# Binding a strand and helix of a Lactuca FBD domain-containing protein

A cysteine sits midway along a short β-strand in the FBD domain-containing protein from Lactuca, offering its backbone to a partner strand. Beside it runs a helix bearing valine and leucine side chains. This surface is the site for a minibinder of 94 residues.

Target sequence, possibly one domain of the protein: MLTTEIGMNHTFRVLMGLLSSCPVLQSICFSEGLMYLGENNLIWSSIPICMSNCLKTVSMKNFHGYNSEICLLKHVLKTARVLERMDIRWSETYLRDLKRKTKARKELEKIVRSSPACVIKFS

Starting binder: RALRSLPPSLRRRARRLSRRGRRALEALIERGLLSAEEEDGEVFFAFRLDEDDEAGREDFLEFFRALFSADVNSLEIDFDPDGFRYVRVRIRSR

The two are predicted to dock like this:
């Protein structure tokens, strides 16, 4: 149990466990976005070593712009020191929703990136 | 035997598991919490998480850690949108 906060999201616990179990991970893809997992206040008691040392690409397909999706991507930008690229592919449902796209882009672009060379690409 | 439900390539990897990793894997299969398939050289897990089942989560993480940790440099993850805490992981070792 990583935290004493009520309502801790179990999916984030599993995700952190997976990342911690892959110390040389270079690439991760969330192939179907990250559905409503709730707003989270997860306290990251430790940062997985792959985030600091190895993770070069993160991609998310079927991106909806949910707060949970944006929160995860923000955390990756803040912690992945060697990240080179973040690829985000919008769900077909929202291809024409310019407000949602603009909002999500602004939220991610304002994060000071732990890897200054990282490029964020939306498609 | 519980391990016979696994794809052949995963059964071969399972032979390298520690006792602890093997117990975790067998527990997951016996409880119906894990199934695995292989498709085009990639391993695909379907793993169900109940919100209150910390033992199941611990068993999955112990299994995954024991089986894949040094081999994995790429992950593909698909989370279940139905409100069940269901994790679907696709693993590709290069």
């Amino acid at each position: 149990m990583l935290t004493t906060e009520i309502g801790m999201n179990h999916t984030f616990r599993v995700l952190m466990g997976l990342l911690s179990s892959c110390p040389v991970l270079q690439s991760i893809c969330f192939s179907e976005g990250l559905m409503y997992l709730g707003e989270n206040n997860l306290i990251w008691s430790s940062i997985p070593i792959c985030m600091s040392n190895c993770l070069k690409t993160v991609s998310m397909k079927n991106f909806h712009g949910y707060n949970s999706e944006i929160c995860l991507l923000k955390h990756v930008l803040k912690t992945a020191r060697v990240l080179e690229r973040m690829d985000i592919r919008w769900s077909e449902t929202y291809l024409r929703d310019l407000k949602r796209k603009t909002k999500a882009r602004k939220e991610l672009e304002k994060i000071v990136r732990s890897s200054p060379a990282c490029v964020i690409k939306f498609s | 035997r519980a391990l016979r439900s696994l794809p052949p390539s995963l059964r071969r990897r399972a032979r390298r598991l520690s006792r602890r990793g093997r117990r975790a894997l067998e527990a997951l299969i016996e409880r119906g919490l894990l199934s695995a398939e292989e498709e085009d050289g990639e391993v695909f897990f379907a793993f169900r998480l109940d919100e209150d089942d910390e033992a199941g989560r611990e068993d999955f993480l112990e299994f995954f850690r024991a089986l894949f940790s040094a081999d994995v440099n790429s992950l593909e993850i698909d989370f279940d949108p139905d409100g069940f805490r269901y994790v679907r992981v696709r693993i590709r070792s290069r």

All structures and binding outcomes here are computed predictions, not experimental measurements.

At the outset, binder residues 73 to 77, in the third strand, pair with the target's backbone from Q26 to S31, including the cysteine, C29. The binder's third helix lies against the target helix running from H10 to S21. Each step alters the parent sequence, meaning the best design so far, and every replacement is in the binder.

## 1. N73I

N73I, at the start of the pairing strand, is superior by the score and enters the parent sequence. Asparagine and isoleucine make the same backbone hydrogen bonds to target Q26 and S27, so the contacts at this position do not explain the gain. Isoleucine favors extended backbone more than asparagine does and may steady the strand. Next door, binder S74 gains a hydrogen bond to target S27.

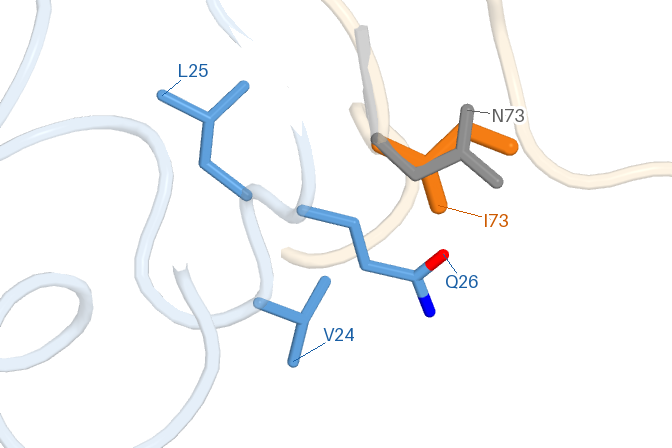
N73I near target V24, L25 and Q26, with the old side chain gray, the new one orange and target residues blue. Only one of the repeated predictions is pictured each time, with dashes for its possible hydrogen bonds; some don't hold up in repeat predictions, and the text doesn't count them.

## 2. D50S, V72Y, S74M, I77Y

With D50S, V72Y, S74M and I77Y, predicted binding is greatly reduced. The binder shifts, and its D71 takes over the backbone pairing with target Q26 and S27. Y72 leaves target C22 for S27 and C29, while M74 loses serine's hydrogen bond. Y77 meets target T11 and L34, giving up isoleucine's contacts with I28 and F30 and its backbone bonds to C29 and S31. Loop position 50 stays peripheral. The bulkier side chains plausibly push the strand out of register.

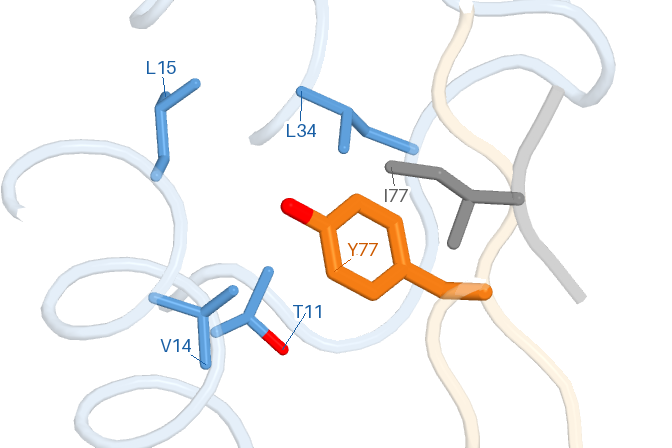
I77Y near target T11, V14, L15 and L34, with the old binder overlaid on the new pose.

## 3. E51W, S69W, A70L, V72W

The combination E51W, S69W, A70L and V72W is far inferior by the score. No reliable bound arrangement emerges, so the new contacts are unknown. In the parent sequence, loop residues E51 and V72 touch target I6 and C22 respectively, while S69 and A70 skim the region around target P23. Three tryptophans may be too much bulk for these margins, though no single replacement can be blamed.

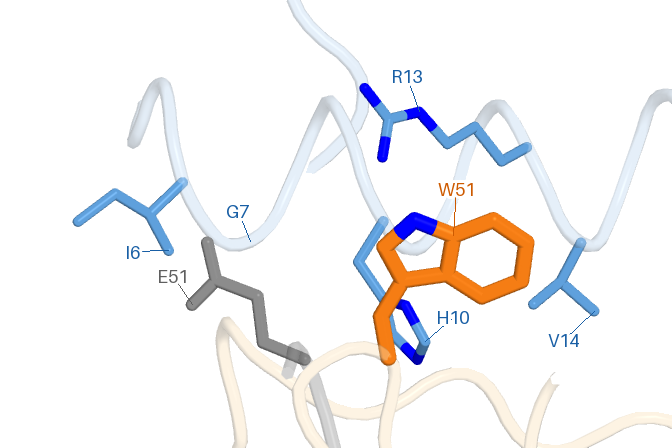
E51W near target I6, H10 and V14, with the variant overlaid on the earlier pose.

## 4. L61F, R65F, A70Y, I73V

Predicted binding is reduced by L61F, R65F, A70Y and I73V. In the third helix, F61 adds target V14 to leucine's contacts with G17 and L18, F65 settles against S21, and Y70 covers P23 and V24. V73 keeps the backbone pairing. Meanwhile, binder R57, F60 and E76 lose touch with target V14, L18 and C29 respectively. The new rings may gain surface at their neighbors' expense, but their separate effects are unresolved.

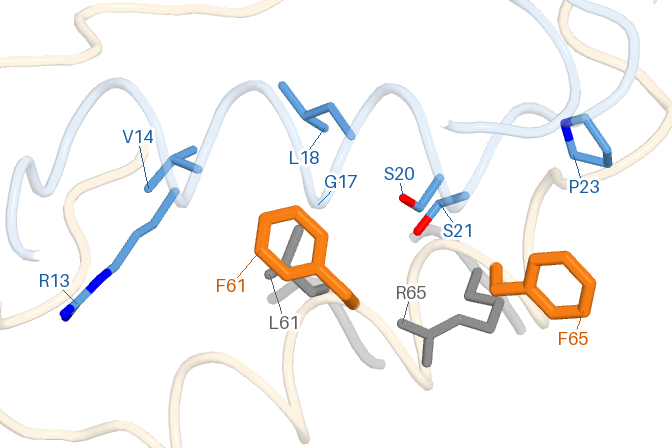
L61F and R65F near target V14, G17, L18 and S21.

## 5. A27R

A27R, in the binder's second helix, leaves predicted binding essentially unchanged and is not kept. Neither side chain has a lasting contact with the target. The hydrogen bond from binder S74 to target S27 disappears, which suggests that it contributes little.

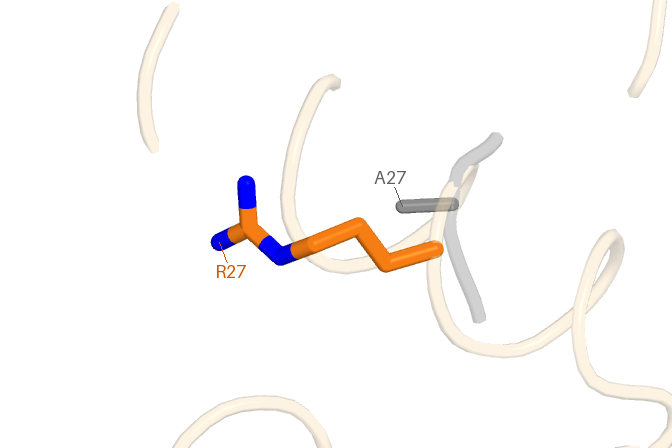
A27R, with no target residue close enough to be drawn.

## 6. L49K

L49K, in the second strand, is inferior by the score. Leucine rests against target H10 and V14, whereas lysine retains only H10. A charged, flexible side chain is probably a poor cover for the nonpolar valine, and it may also fit the binder's own fold less well.

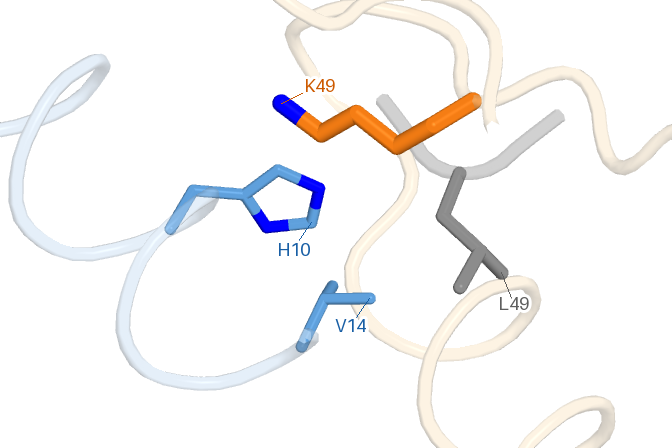
L49K beside target H10 and V14.

## 7. L25V, I73N, D78G, F79P

Together, L25V, I73N, D78G and F79P reduce predicted binding. Binder position 25 lies away from the interface, and N73 reverses the replacement from step 1 while keeping its backbone bonds. G78 removes an acid from beside target E32, but also loses the contact there. P79 touches E32 instead of reaching target T11 and L34 as phenylalanine does. Glycine and proline both suit strands poorly, which may add to the cost.

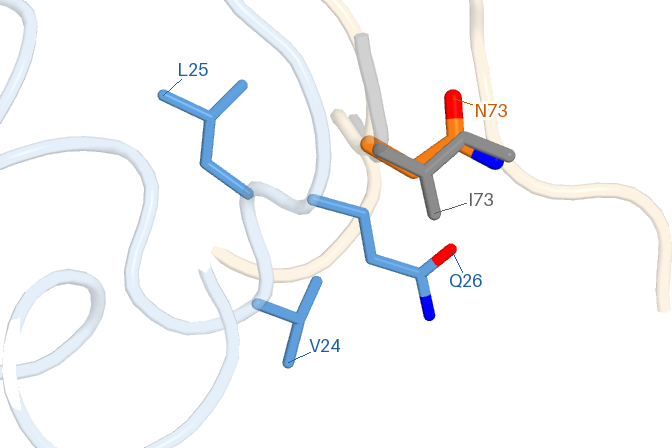
I73N near target V24, L25 and Q26.

## 8. R85Q

With R85Q, in the fourth strand, predicted binding is about the same, and the parent sequence stays. Neither residue engages the target steadily, so this positive charge appears dispensable. Binder F60 loses its contact with target L18 without evident penalty.

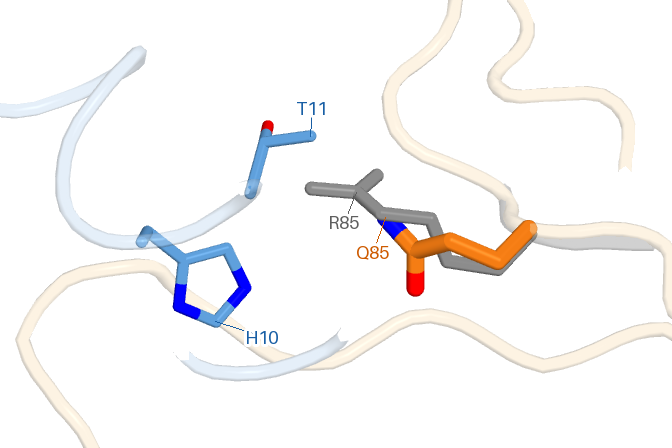
R85Q with target H10 and T11.

## 9. F60M

Predicted binding is reduced when F60M is made in the third helix. Phenylalanine lies against target L18, while methionine turns to V14, and binder L61 also loses L18. The rigid ring may organize this nonpolar patch better than a flexible chain. Loss of F60's own contact is an incomplete explanation, since step 8 tolerates it.

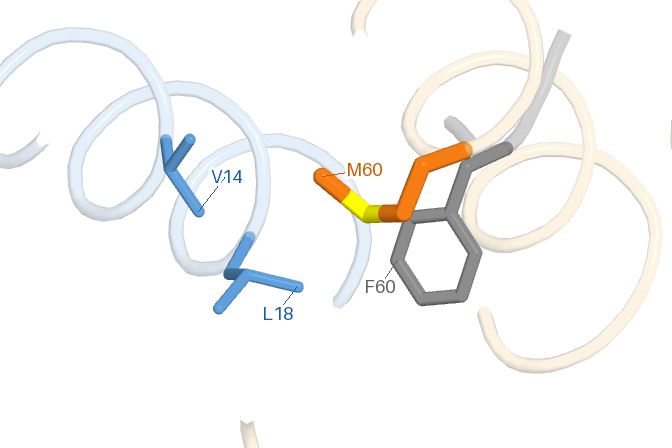
F60M beside target V14 and L18.

## 10. F64M, A70F, L75A, E76R

The variant carrying F64M, A70F, L75A and E76R is inferior by the score. Where F64 spans target L18, S21 and C22, methionine keeps only L18, and F70 finds no steady partner. A75 preserves the backbone bonds to target S27 and C29 but loses leucine's contacts with C22 and L25. R76 trades packing against target C29 and S31 for a hydrogen bond to S31. Thinner nonpolar packing is a likely cause of the decline.

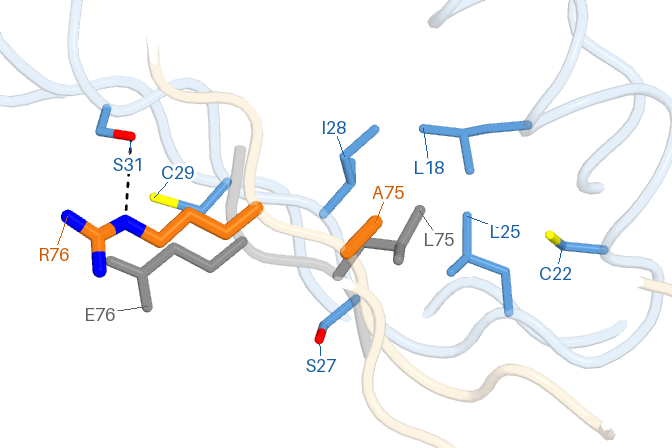
L75A and E76R near target C22, L25, C29 and S31.

## 11. R65F, D80T

R65F with D80T improves predicted binding, and both join the parent sequence. Arginine only grazes target S21, whereas phenylalanine lies across G17, L18 and S21. Glycine's lack of a side chain plausibly leaves room on the helix for a flat ring. In the loop after the pairing strand, T80 lightly contacts target T11 and Y36, where aspartate has no steady partner. Binder S69 also gains a hydrogen bond to the backbone of target S21, and F84 reaches V14 as R57 leaves it.

Neither replacement is tested alone. R65F also appears in the inferior variant of step 4, so the accompanying changes matter.

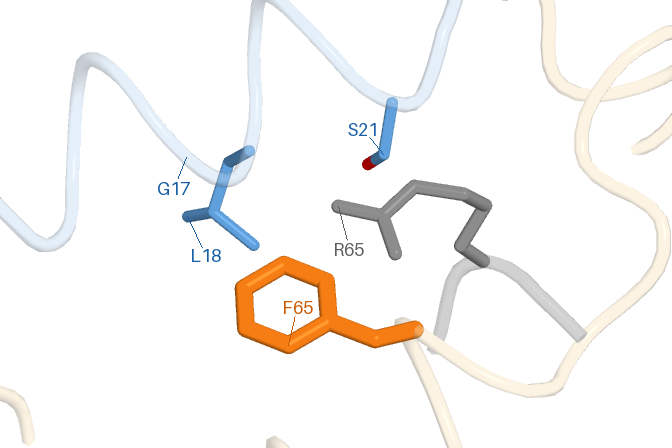
R65F beside target G17, L18 and S21.

## 12. L75V, I77S

L75V and I77S, both in the pairing strand, are inferior by the score. Yet V75 adds target L15 and L18 to its contact with L25, and S77 makes new hydrogen bonds to S31, although its backbone pairing with that residue is reduced. Binder F79 loses target L34. A small polar residue at 77 may leave the nonpolar seam between the proteins underfilled, a cost that extra contacts would not necessarily repay.

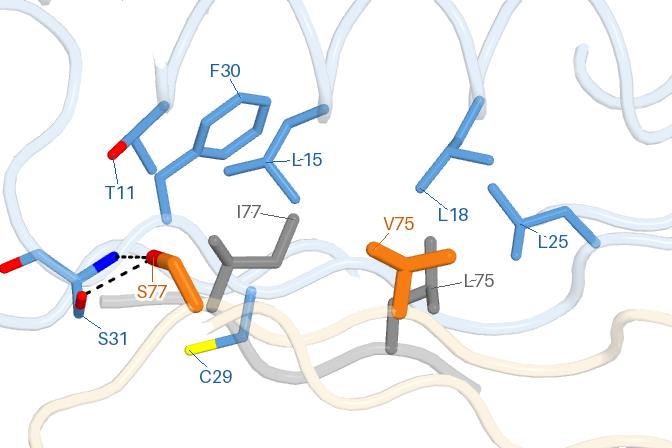
L75V and I77S near target L15, L18, L25, C29 and S31.

## 13. F65L, D71M, F79L, F84L

Predicted binding falls sharply with F65L, D71M, F79L and F84L. L65 gives up target G17 and L18 and merely brushes S21. L79 keeps target T11, L15 and L34 but loses V14 and F30. L84 adds target L18 to V14, and position 71 remains marginal near V24. Leucine is nonpolar, but it probably cannot span these surfaces as the rings at 65 and 79 do.

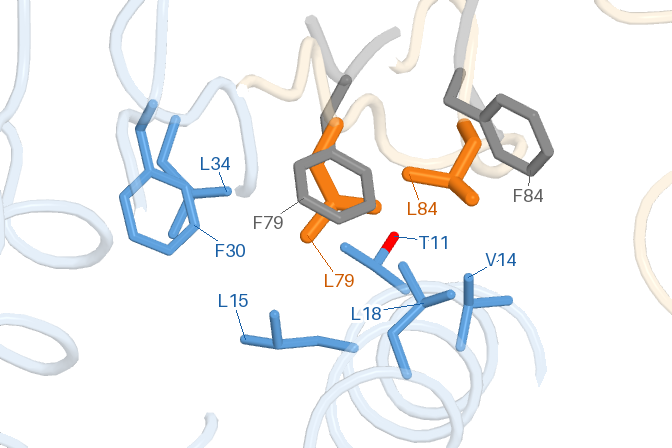
F79L and F84L near target T11, V14, L15, L18, F30 and L34.

## 14. E58R, I77L, P81E, D82H

The set E58R, I77L, P81E and D82H is superior by the score and becomes part of the parent sequence. L77 retains the backbone bonds to target C29 and S31 and adds a contact with I28, perhaps because leucine branches farther from the backbone. E81 touches target Y36 as proline does, H82 comes lightly against H10, and helix position 58 stays out of contact.

Elsewhere, binder V72 extends the backbone pairing to target L25, and R92 meets V24. F65 exchanges target G17 for C22, while F64 loses L18 and C22. The longer pairing may help, but the gain belongs to the whole set.

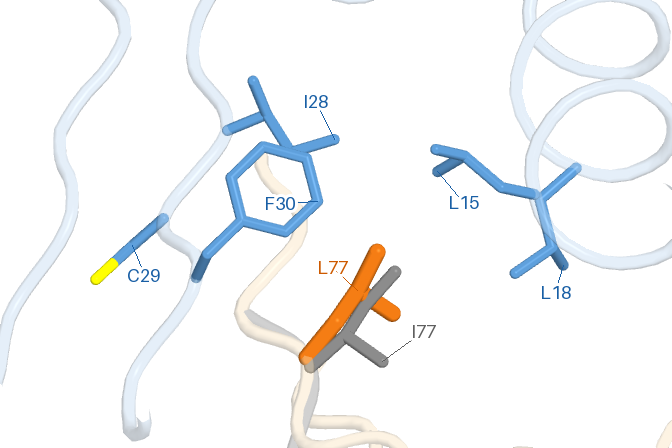
I77L near target L15, L18, I28, C29 and F30.

## 15. I73W, E76Y

I73W and E76Y lower predicted binding. Y76 touches target C29 and S31, as glutamate does. W73 keeps its backbone bonds but loses isoleucine's packing against target Q26. The pairing of binder V72 with target L25 and the contact of R92 with V24 both vanish, suggesting that tryptophan crowds this end of the strand.

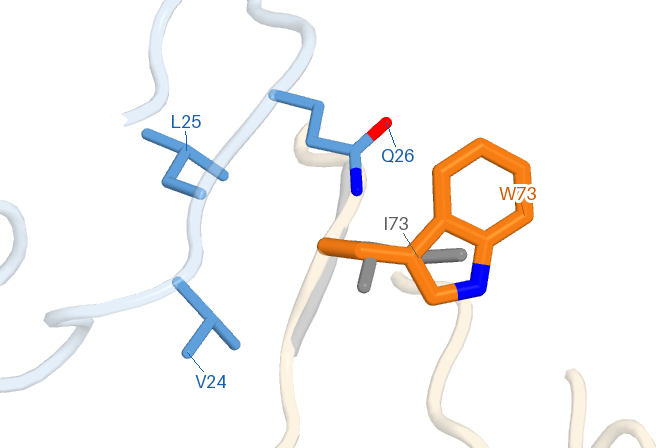
I73W near target V24, L25 and Q26.

## 16. I73L, L75S, L77N, E81K

With I73L, L75S, L77N and E81K, the design is far inferior by the score. Its placement on the target is too uncertain to assign contacts. In the parent sequence, these positions touch target Q26, L25, I28 and Y36 respectively. Making both 75 and 77 polar probably strips the strand of its nonpolar support, though the other replacements may contribute.

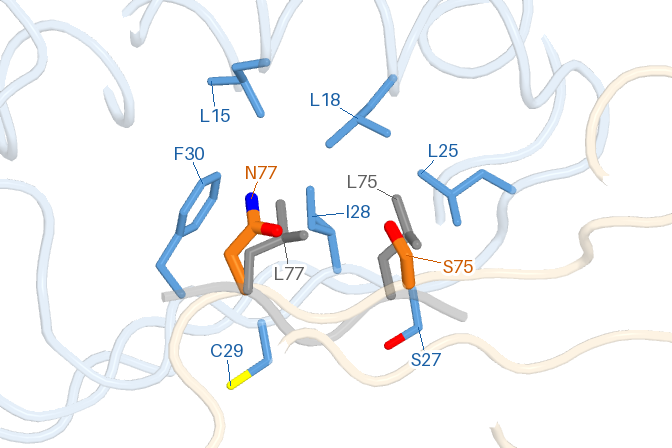
L77N and L75S near target L15, L18, L25 and I28, with the variant overlaid on the earlier pose.

## 17. I73A, E76R, L77M, G83E

I73A, E76R, L77M and G83E bring a large reduction in predicted binding. Again, no dependable pose is found. The first three alter residues that contact target Q26, C29, S31 and I28, while G83 sits in a loop near target T11. Alanine may weaken the strand, and replacing glycine may strain the loop, but the cause remains open.

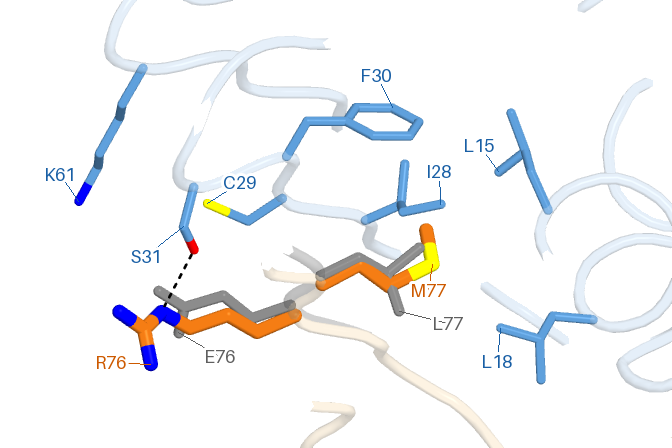
L77M and E76R near target I28, C29, F30, S31 and K61.

## 18. F65M, E76D, L77F, F79M

Predicted binding is much reduced with F65M, E76D, L77F and F79M. M65 leaves target L18 and C22 for S21, and D76 touches C29 and hydrogen-bonds to S31. F77 adds target L15, L18 and F30 but loses some backbone bonding to S31. M79 keeps target T11 and trades V14 and L15 for F30 and L34. Binder V72 also loses its pairing with target L25. The ring at 77 may wedge the strand away, while the methionines cover the helix less well.

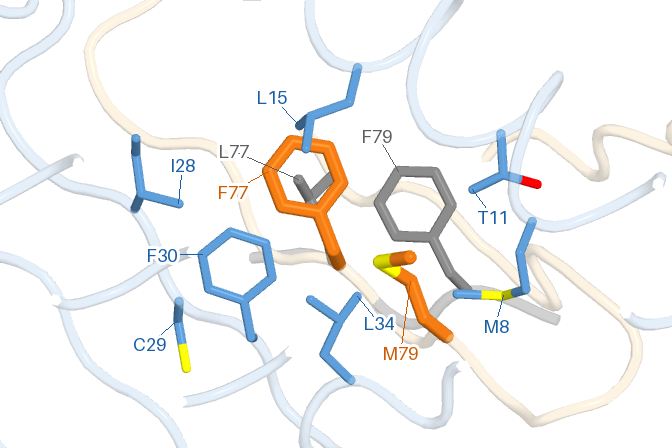
L77F and F79M near target T11, L15, I28, F30 and L34.

## What this target asks of a binder

The best design comes from step 14 and carries E58R, R65F, N73I, I77L, D80T, P81E and D82H. It is far superior to the start by the score, and its interface is predicted with confidence.

Final binder: RALRSLPPSLRRRARRLSRRGRRALEALIERGLLSAEEEDGEVFFAFRLDEDDEAGRRDFLEFFFALFSADVISLELDFTEHGFRYVRVRIRSR

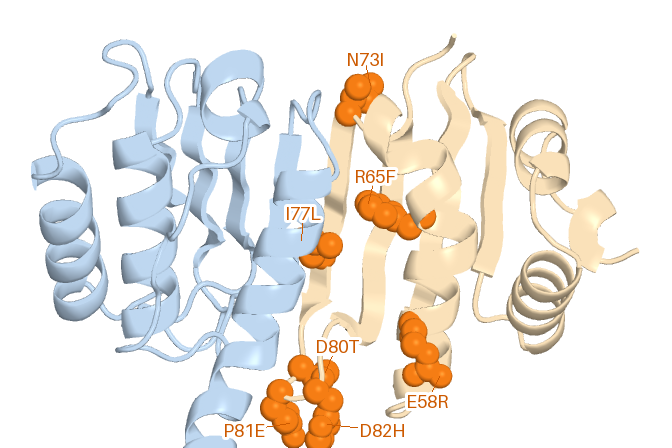
The final complex, with the target pale blue, the binder pale orange and side chains that differ from the start as orange spheres.

The predictions favor a strand whose residues 72, 73, 75 and 77 pair with the target's backbone from L25 to S31. Its preferred side chains are aliphatic and of moderate size: valine at 72 against target C22, isoleucine at 73 against Q26, and leucines at 75 and 77 against L25 and I28. Of these, only isoleucine 73 is supported by a single replacement.

Against the target helix, the predictions favor phenylalanine at 65, covering L18 and C22, and at 79, covering T11, V14 and L15, with binder F84 also reaching V14. Binder L49 and F60 are worth keeping, since replacing either alone reduces predicted binding. Polar residues fit the rim, where binder S69 and T80 hydrogen-bond to target S21 and T11.

The designs with reduced predicted binding, mostly changed at several positions, argue against large rings at 72, 73 and 77, small or polar side chains at 75 and 77, and the loss of the rings at 65 and 79. Added contacts appear to be worth little when they disturb the strand pairing or the nonpolar packing beside it.